The target is a four-helix bundle protein from Cyclobacteriaceae: MHNFKELKVWQKAVDLAVKIYTVTKSFPVKEKFGLFSQMRRAGVSISSNIAEGCAKTSSKSFVNSLKVSLDESFEFETQLIISERVGILDPEIGKEMETDLSEIQRMIMGLKTSLEAKS

The starting binder is a 71-residue minibinder: RPRSSFSDAEVRELYARARRQQEARGEDVAWLDNPKAKRTFAQFLDAMGDTDMSDDELPYQFAIHFASDFR

Backbone model:
């Protein structure tokens, strides 16, 4: 791994995290310490764990970082669904974010599988 | 462009593309002669095929993720 910024999965995860910030700006003020804060944290963690994994010296250590990133993605997906069902997230925007997230999850899972099979 | 599988011919073509991309960038390509790297590439394509990465991006991303493992 030379430069994590060249990784497509990282680039998409960063784009999703930026979108999370834009979307959560419209959340009610009372949600700033609840769903707003949790979604931002989980969304940023997806990309940051991918980047952290690139600093690892072994495929096994990278796989562990990808697993953590994938775990954070499921937490974020749950928060996204909750925000839609309680009516604070526009369903159209939620669907777009689900599509983006699903693509990122498939990339993480595919990369993890490929690294595991290599060893 | 998402897809579910790659033929042997497609794997060979995309692997040759990985070599050409790395050569054009001035990168060492000796690791691509390792038969284990080619088998890993075929598995990588199958695992990543359900994503929207292009035929140009797939071999490039493979090299980024795996070159150091086969040097």
């Amino acid at each position: 791994m030379h430069n994590f910024k060249e990784l497509k999965v990282w680039q998409k995860a960063v784009d999703l995290a930026v979108k999370i910030y834009t979307v959560t700006k419209s959340f009610p003020v009372k949600e700033k310490f609840g769903l707003f804060s949790q979604m931002r944290r989980a969304g940023v963690s997806i990309s940051s764990n991918i980047a952290e994994g690139c600093a690892k010296t072994s495929s096994k250590s990278f796989v562990n970082s990808l697993k953590v990133s994938l775990d954070e993605s499921f937490e974020f997906e749950t928060q996204l669904i909750i925000s839609e069902r309680v009516g604070i997230l526009d369903p159209e925007i939620g669907k777009e974010m689900e599509t983006d997230l699903s693509e990122i999850q498939r990339m993480i899972m595919g990369l993890k599988t490929s690294l595991e099979a290599k060893s | 462009r998402p897809r579910s599988s790659f033929s042997d011919a497609e794997v060979r073509e995309l692997y040759a593309r990985a070599r050409r991309q790395q050569e054009a960038r001035g990168e060492d390509v000796a690791w691509l002669d390792n038969p284990k790297a080619k088998r890993t590439f075929a598995q990588f394509l199958d695992a990543m095929g359900d994503t929207d990465m292009s035929d140009d991006e797939l071999p490039y991303q493979f090299a980024i993720h795996f070159a150091s493992d086969f040097r």

The site combines the target's N-terminal stretch (His2 to Lys8), Ser59 and Phe62, and a helical face running from Glu103 to Lys118. The binder meets it mainly with helix 2, helix 3 and the loop between them. Every structure and effect here is predicted; none is measured. Each round mutates the incumbent, the best design so far, and is compared with it.

## Round 1: Met48Phe

With Met48Phe, the binder is expected to bind much less tightly. Met48, in helix 2, lies against the target's Met107 and Gly110, whereas the variant has no reliable pose. A rigid ring may fit poorly where a flexible chain can adapt. The starting design stays.

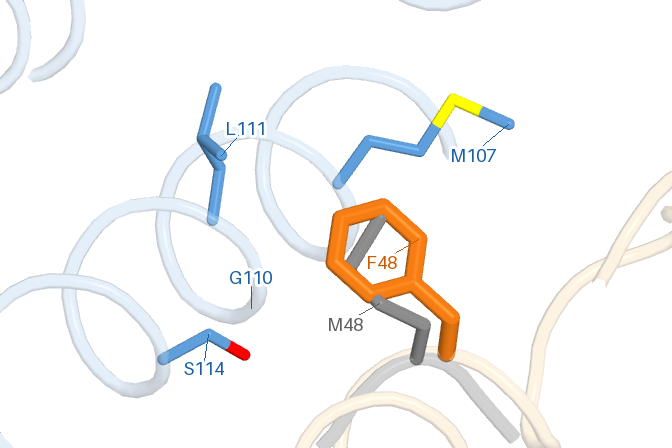
Met48Phe near target Met107, Gly110, Leu111 and Ser114, with the old side chain gray, the new one orange and target residues blue. Throughout, dashed lines are the polar contacts of just the one model drawn; the text goes by what most predictions agree on, which may be fewer bonds.

## Round 2: Glu27Arg + Phe44Tyr

Given Glu27Arg + Phe44Tyr, the binder is predicted to bind better. Loop residue Glu27 has no lasting target contact, but arginine forms a salt bridge with the target's Glu6. In helix 2, Tyr44 rests on target Ser114 as phenylalanine does. The charge pairing may help, though neither mutation is isolated. Both enter the incumbent.

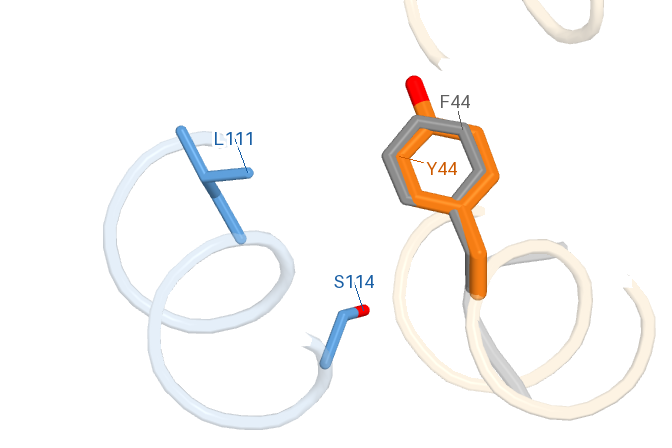
Phe44Tyr beside target Leu111 and Ser114.

## Round 3: Tyr44Ile + Phe66Gln

For Tyr44Ile + Phe66Gln, the prediction is a large loss of affinity. Tyr44 touches the target's Ser114, and Phe66, in helix 3, covers Ser114, Leu115 and Lys118. Without the two rings, the binder cannot be placed with confidence, perhaps because too much packing surface is gone. The pair is discarded.

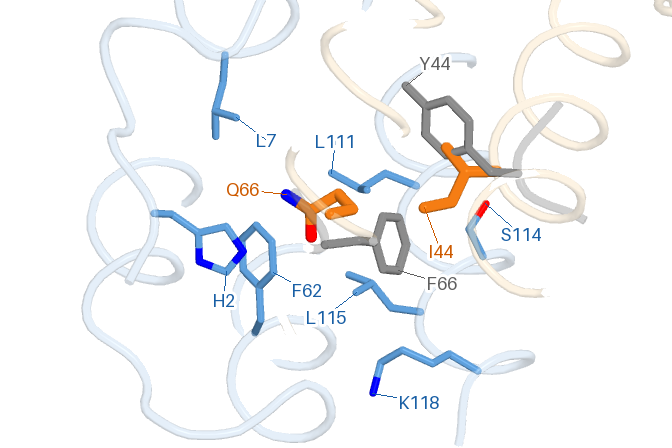
Tyr44Ile + Phe66Gln, overlaid on the incumbent's pose, near target Leu111, Ser114, Leu115 and Lys118.

## Round 4: Glu57Leu + Asp69Lys

According to the prediction, Glu57Leu + Asp69Lys makes the binder far worse at holding the target. In helix 3, Glu57 forms a salt bridge with target Lys8, while Asp69 hydrogen-bonds to Ser59 and lies against Lys118. The variant's pose is uncertain, but removing one charge pair and putting lysine near lysine are both plausible costs. Neither mutation is kept.

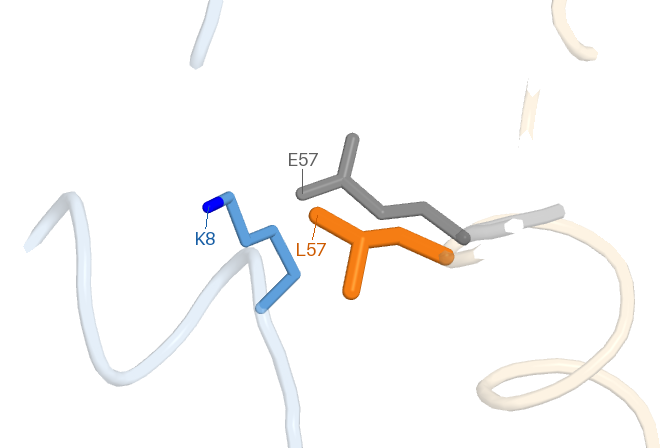
Glu57Leu, overlaid on the incumbent's pose, beside target Lys8.

## Round 5: Thr51Leu + Asp52Glu

The Thr51Leu + Asp52Glu variant is predicted to be less able to bind. In the connecting loop, Thr51 sits against target Arg106 and Met107, and Asp52 makes a backbone hydrogen bond to Glu103 despite their like charges. Both replacements are larger and may disturb the loop, although no dependable pose shows how. The incumbent stands.

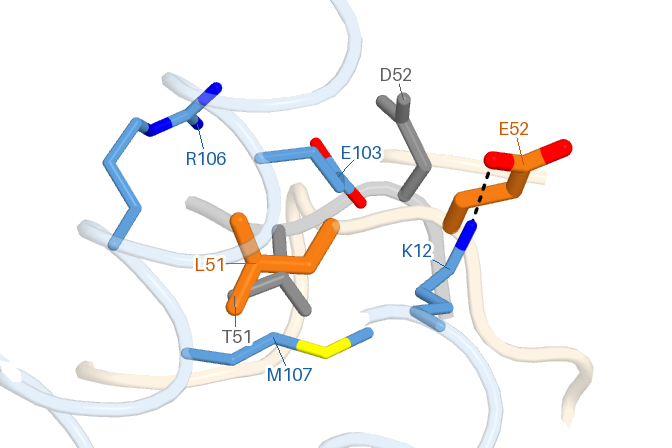
Thr51Leu + Asp52Glu near target Glu103, Arg106 and Met107.

## Round 6: Gln43Glu + Tyr60Arg

If the binder acquires Gln43Glu + Tyr60Arg, the complex is expected to be less stable. Gln43, in helix 2, grazes target Ser114, Ala117 and Lys118; glutamate grazes only Ala117. In helix 3, Tyr60 hydrogen-bonds to target Glu6, but arginine finds no steady partner, and the binder's Arg25 pairs with Glu6 instead. An opposite charge nearby does not guarantee a salt bridge. Both mutations are dropped.

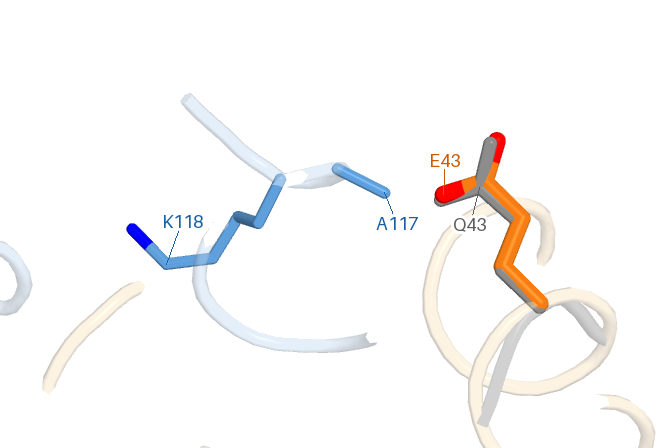
Gln43Glu near target Ala117 and Lys118.

## Round 7: Arg71Gln

With Arg71Gln, the binder is expected to bind about as tightly. Neither side chain at this C-terminal position keeps contact with the target, which probably explains the tolerance. Arg71 stays.

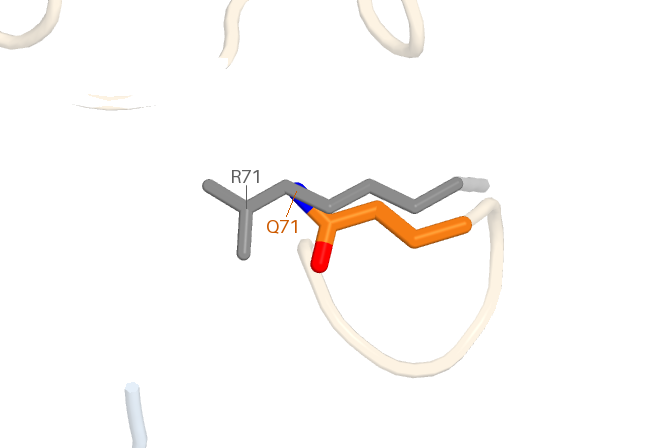
Arg71Gln, with no target residue close enough to be drawn.

## Round 8: Ser68Val

Given Ser68Val, the binder is predicted to bind worse. Both residues only brush the target's Met1, so the contacts do not explain the result. Ser68 remains in helix 3.

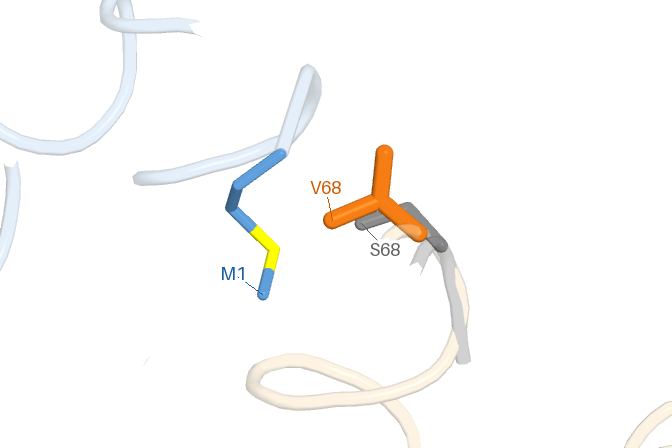
Ser68Val near target Met1.

## Round 9: Gly49Ala + Tyr60Phe

For Gly49Ala + Tyr60Phe, the prediction is a gain of affinity. Position 49 has no steady target contact either way, though alanine generally favors a helix more than glycine and may firm up helix 2. Phe60 gives up tyrosine's hydrogen bond to target Glu6 and touches it only lightly. That bond thus appears dispensable, but the credit cannot be divided. Both mutations join the incumbent.

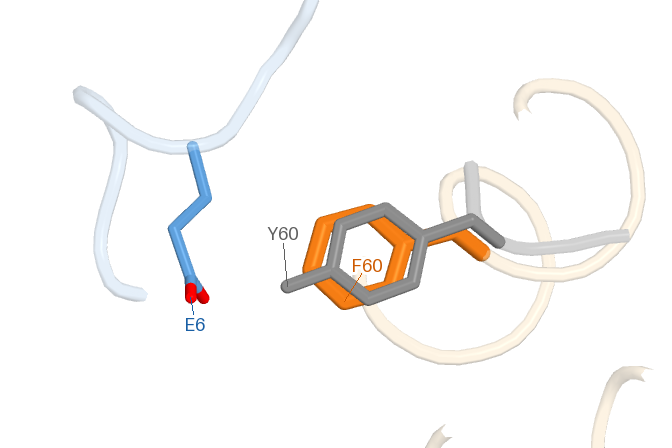
Tyr60Phe beside target Glu6.

## Round 10: Met53Gln + Phe66Asn

According to the prediction, Met53Gln + Phe66Asn makes the binder much worse at holding the target. Loop residue 53 still touches target Met107. Asn66 trades the ring's packing on Ser114, Leu115 and Lys118 for a hydrogen bond to Lys118. The binder's Ala47 replaces Tyr44 against Ser114, Glu57 loses its salt bridge, and Asp69 stops packing against Lys118. Polar side chains seem poor substitutes for this hydrophobic pair, and neither is kept.

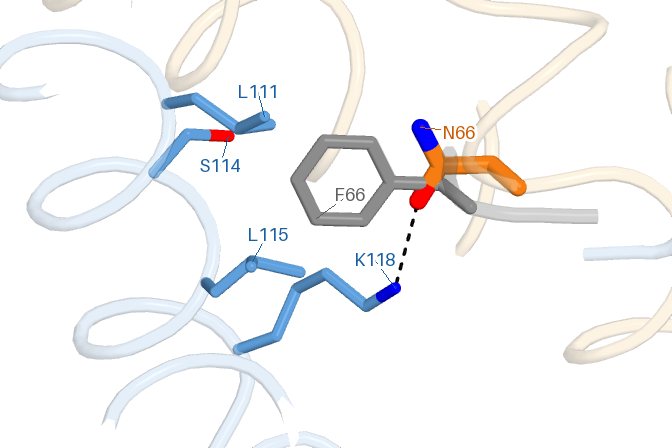
Phe66Asn among target Leu111, Ser114, Leu115 and Lys118.

## Round 11: Ile64Lys + Phe66Ile

The Ile64Lys + Phe66Ile variant is predicted to be far less able to bind. Ile64 rests on target Glu6 and Leu7, while Phe66 meets the helical face, so helix 3 is altered against both sides of the site. No trustworthy pose emerges; lost nonpolar packing is a reasonable guess. The incumbent is unchanged.

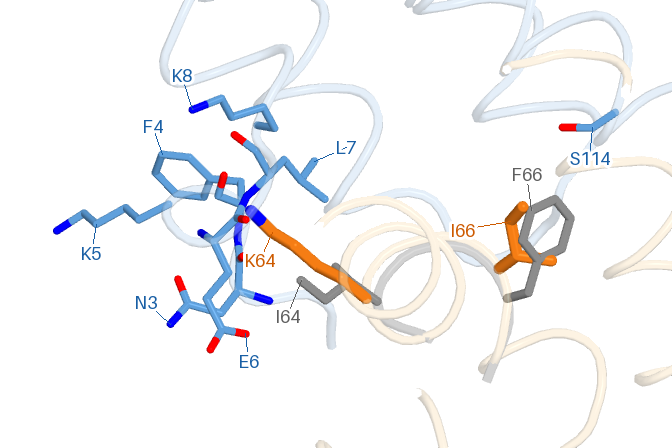
Ile64Lys + Phe66Ile, overlaid on the incumbent's pose, near target Glu6, Leu7 and Ser114.

## Round 12: Met48Ala + Ile64His

If the binder acquires Met48Ala + Ile64His, the complex is expected to be much less stable. The pose is again unresolved. Alanine probably cannot fill methionine's place on target Met107 and Gly110, and histidine brings a polar ring toward Leu7. Together with round 1, this hints that position 48 needs a particular size and shape. The pair is set aside.

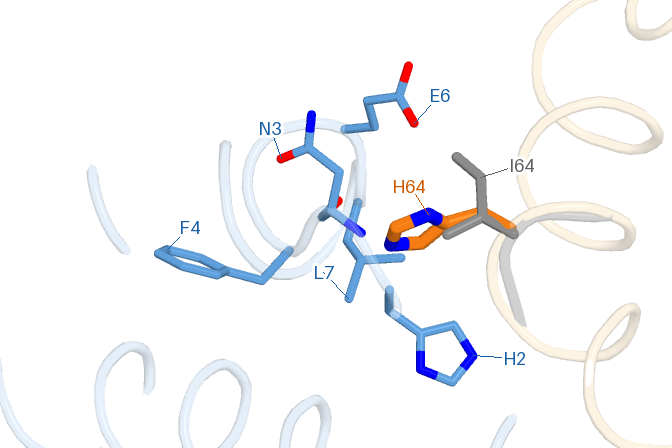
Ile64His, overlaid on the incumbent's pose, near target Glu6 and Leu7.

## Round 13: Phe66Ile + Phe70Met

With Phe66Ile + Phe70Met, the binder is expected to bind less tightly. Ile66 only skims target Leu115 and Lys118, while Met70, in helix 3, preserves the contact with Lys118. The binder's Ala47 and His65 gain contacts with Ser114 and Leu115, respectively, but its Lys36 approaches the like-charged Lys118. Hydrophobicity alone seems insufficient at 66 without the ring's reach. Both phenylalanines stay.

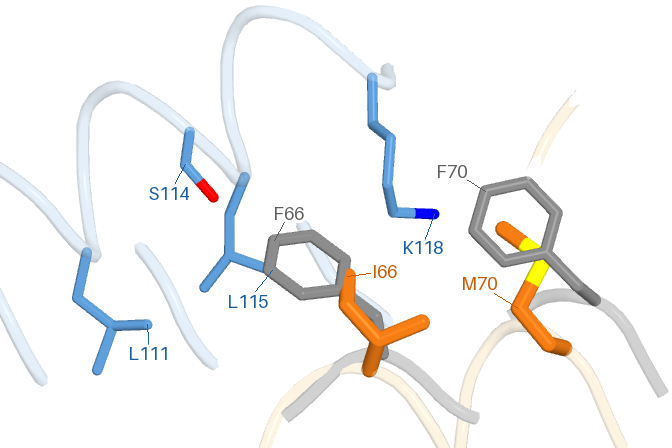
Phe66Ile + Phe70Met near target Ser114, Leu115 and Lys118.

## Round 14: His65Ile

Given His65Ile, the binder is predicted to bind much better. His65, in helix 3, contacts target Leu7, Phe62 and Leu111 and makes a backbone hydrogen bond to His2. Isoleucine retains only the two leucines, and the binder's Met48 now reaches Leu111 too. This greasy patch apparently suits an aliphatic side chain better than a polar ring, even at the price of a hydrogen bond. The variant becomes the incumbent.

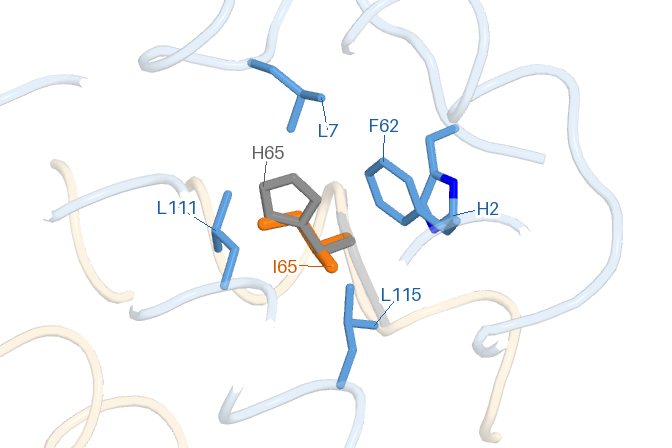
His65Ile among target His2, Leu7, Phe62, Leu111 and Leu115.

## Round 15: Arg27Lys

For Arg27Lys, the prediction is essentially no change in affinity. Lysine does not maintain the salt bridge to target Glu6, but the binder's Arg25 takes it over, which may compensate. Glu57 also loses its bridge to target Lys8, so that pairing seems dispensable here. Arg27 is retained.

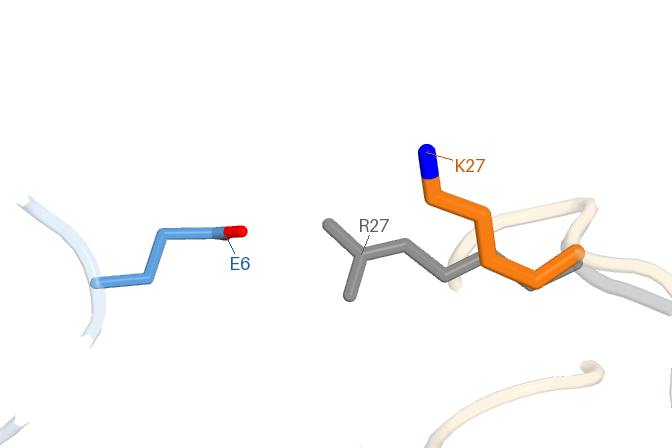
Arg27Lys near target Glu6.

## Round 16: Thr51Leu

According to the prediction, Thr51Leu alone makes the binder far worse at holding the target. Leucine still contacts target Arg106 and Met107, but the binder's Met48 loses Met107, while Ile65 gains Leu115. The bulkier side chain may displace neighboring packing, which would also fit round 5. Thr51 stays.

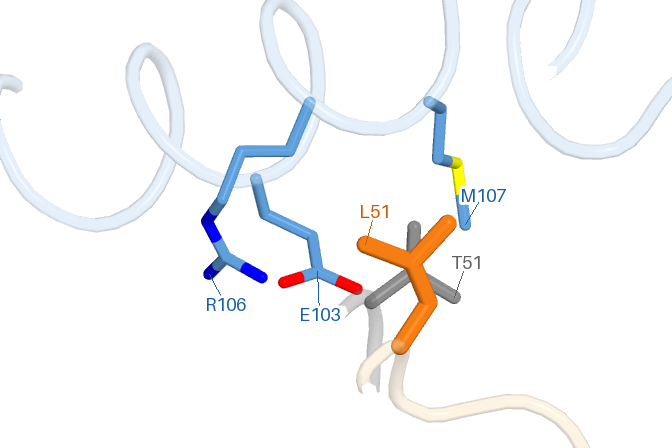
Thr51Leu beside target Glu103, Arg106 and Met107.

## Round 17: Tyr44Phe + Ile64Lys

The Tyr44Phe + Ile64Lys variant is predicted to be much less able to bind. Tyr44 now touches target Leu111 and Ser114; phenylalanine keeps only Ser114. Lys64 gains a salt bridge to Glu6 but leaves Leu7, while the binder's Arg27 loses Glu6 and Met48 loses Leu111. One charge pair seems merely to replace another as packing on both leucines thins. Neither mutation is adopted.

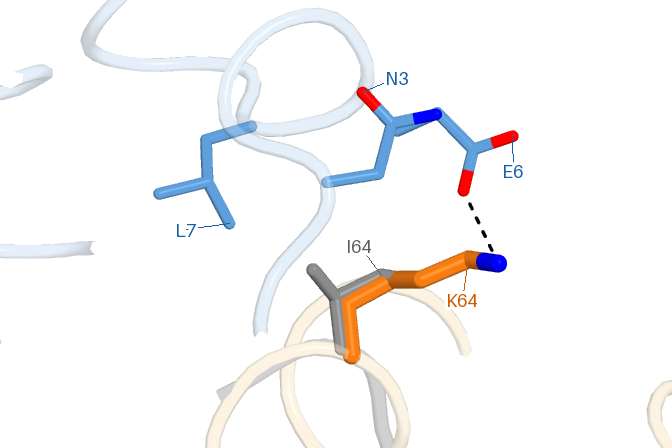
Ile64Lys near target Asn3, Glu6 and Leu7.

## Round 18: Ala47Gly + Phe66Asn

If the binder acquires Ala47Gly + Phe66Asn, the complex is expected to be far less stable. Ala47, in helix 2, fits against target Gly110 and Thr113; glycine hardly reaches Gly110 and may loosen the helix. Asn66 again exchanges broad packing for a hydrogen bond to Lys118, and the binder's Asp69 stops packing there. The incumbent stands.

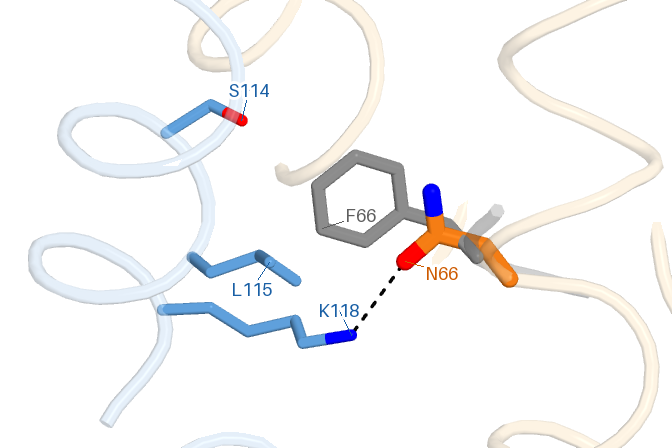
Phe66Asn near target Ser114, Leu115 and Lys118.

## What the predictions favor

The best design comes from round 14 and carries Glu27Arg + Phe44Tyr + Gly49Ala + Tyr60Phe + His65Ile: RPRSSFSDAEVRELYARARRQQEARGRDVAWLDNPKAKRTFAQYLDAMADTDMSDDELPFQFAIIFASDFR

Its interface is modelled confidently, and it is predicted to bind far better than the starting design.

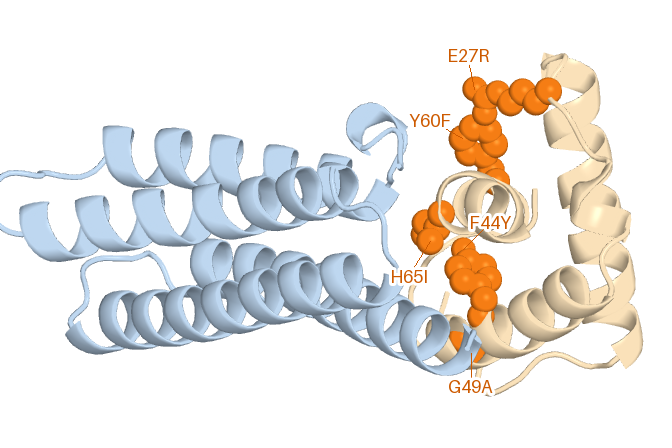
The final complex, with the target pale blue, the binder pale orange and side chains that differ from the start as orange spheres.

The predictions favor well-fitted nonpolar packing on the target's Leu7, Met107, Leu111 and Leu115. Single mutations give the clearest evidence: the binder does best with isoleucine over histidine at 65, methionine over phenylalanine at 48, and threonine over leucine at 51. Paired mutations suggest keeping Ile64 on Leu7, Ala47 against Gly110, and the rings of Tyr44 and Phe66 around Ser114. Every variant lacking Phe66 is predicted to fare worse, although that residue is never mutated alone.

Around this core, the favored design offers an arginine to target Glu6 and acidic side chains to Lys8 and Lys118, though individual salt bridges can be exchanged or lost. The predictions argue against extra bulk at binder positions 48 and 51, valine at 68, and trading the packing at 64 or 66 for a salt bridge or hydrogen bond.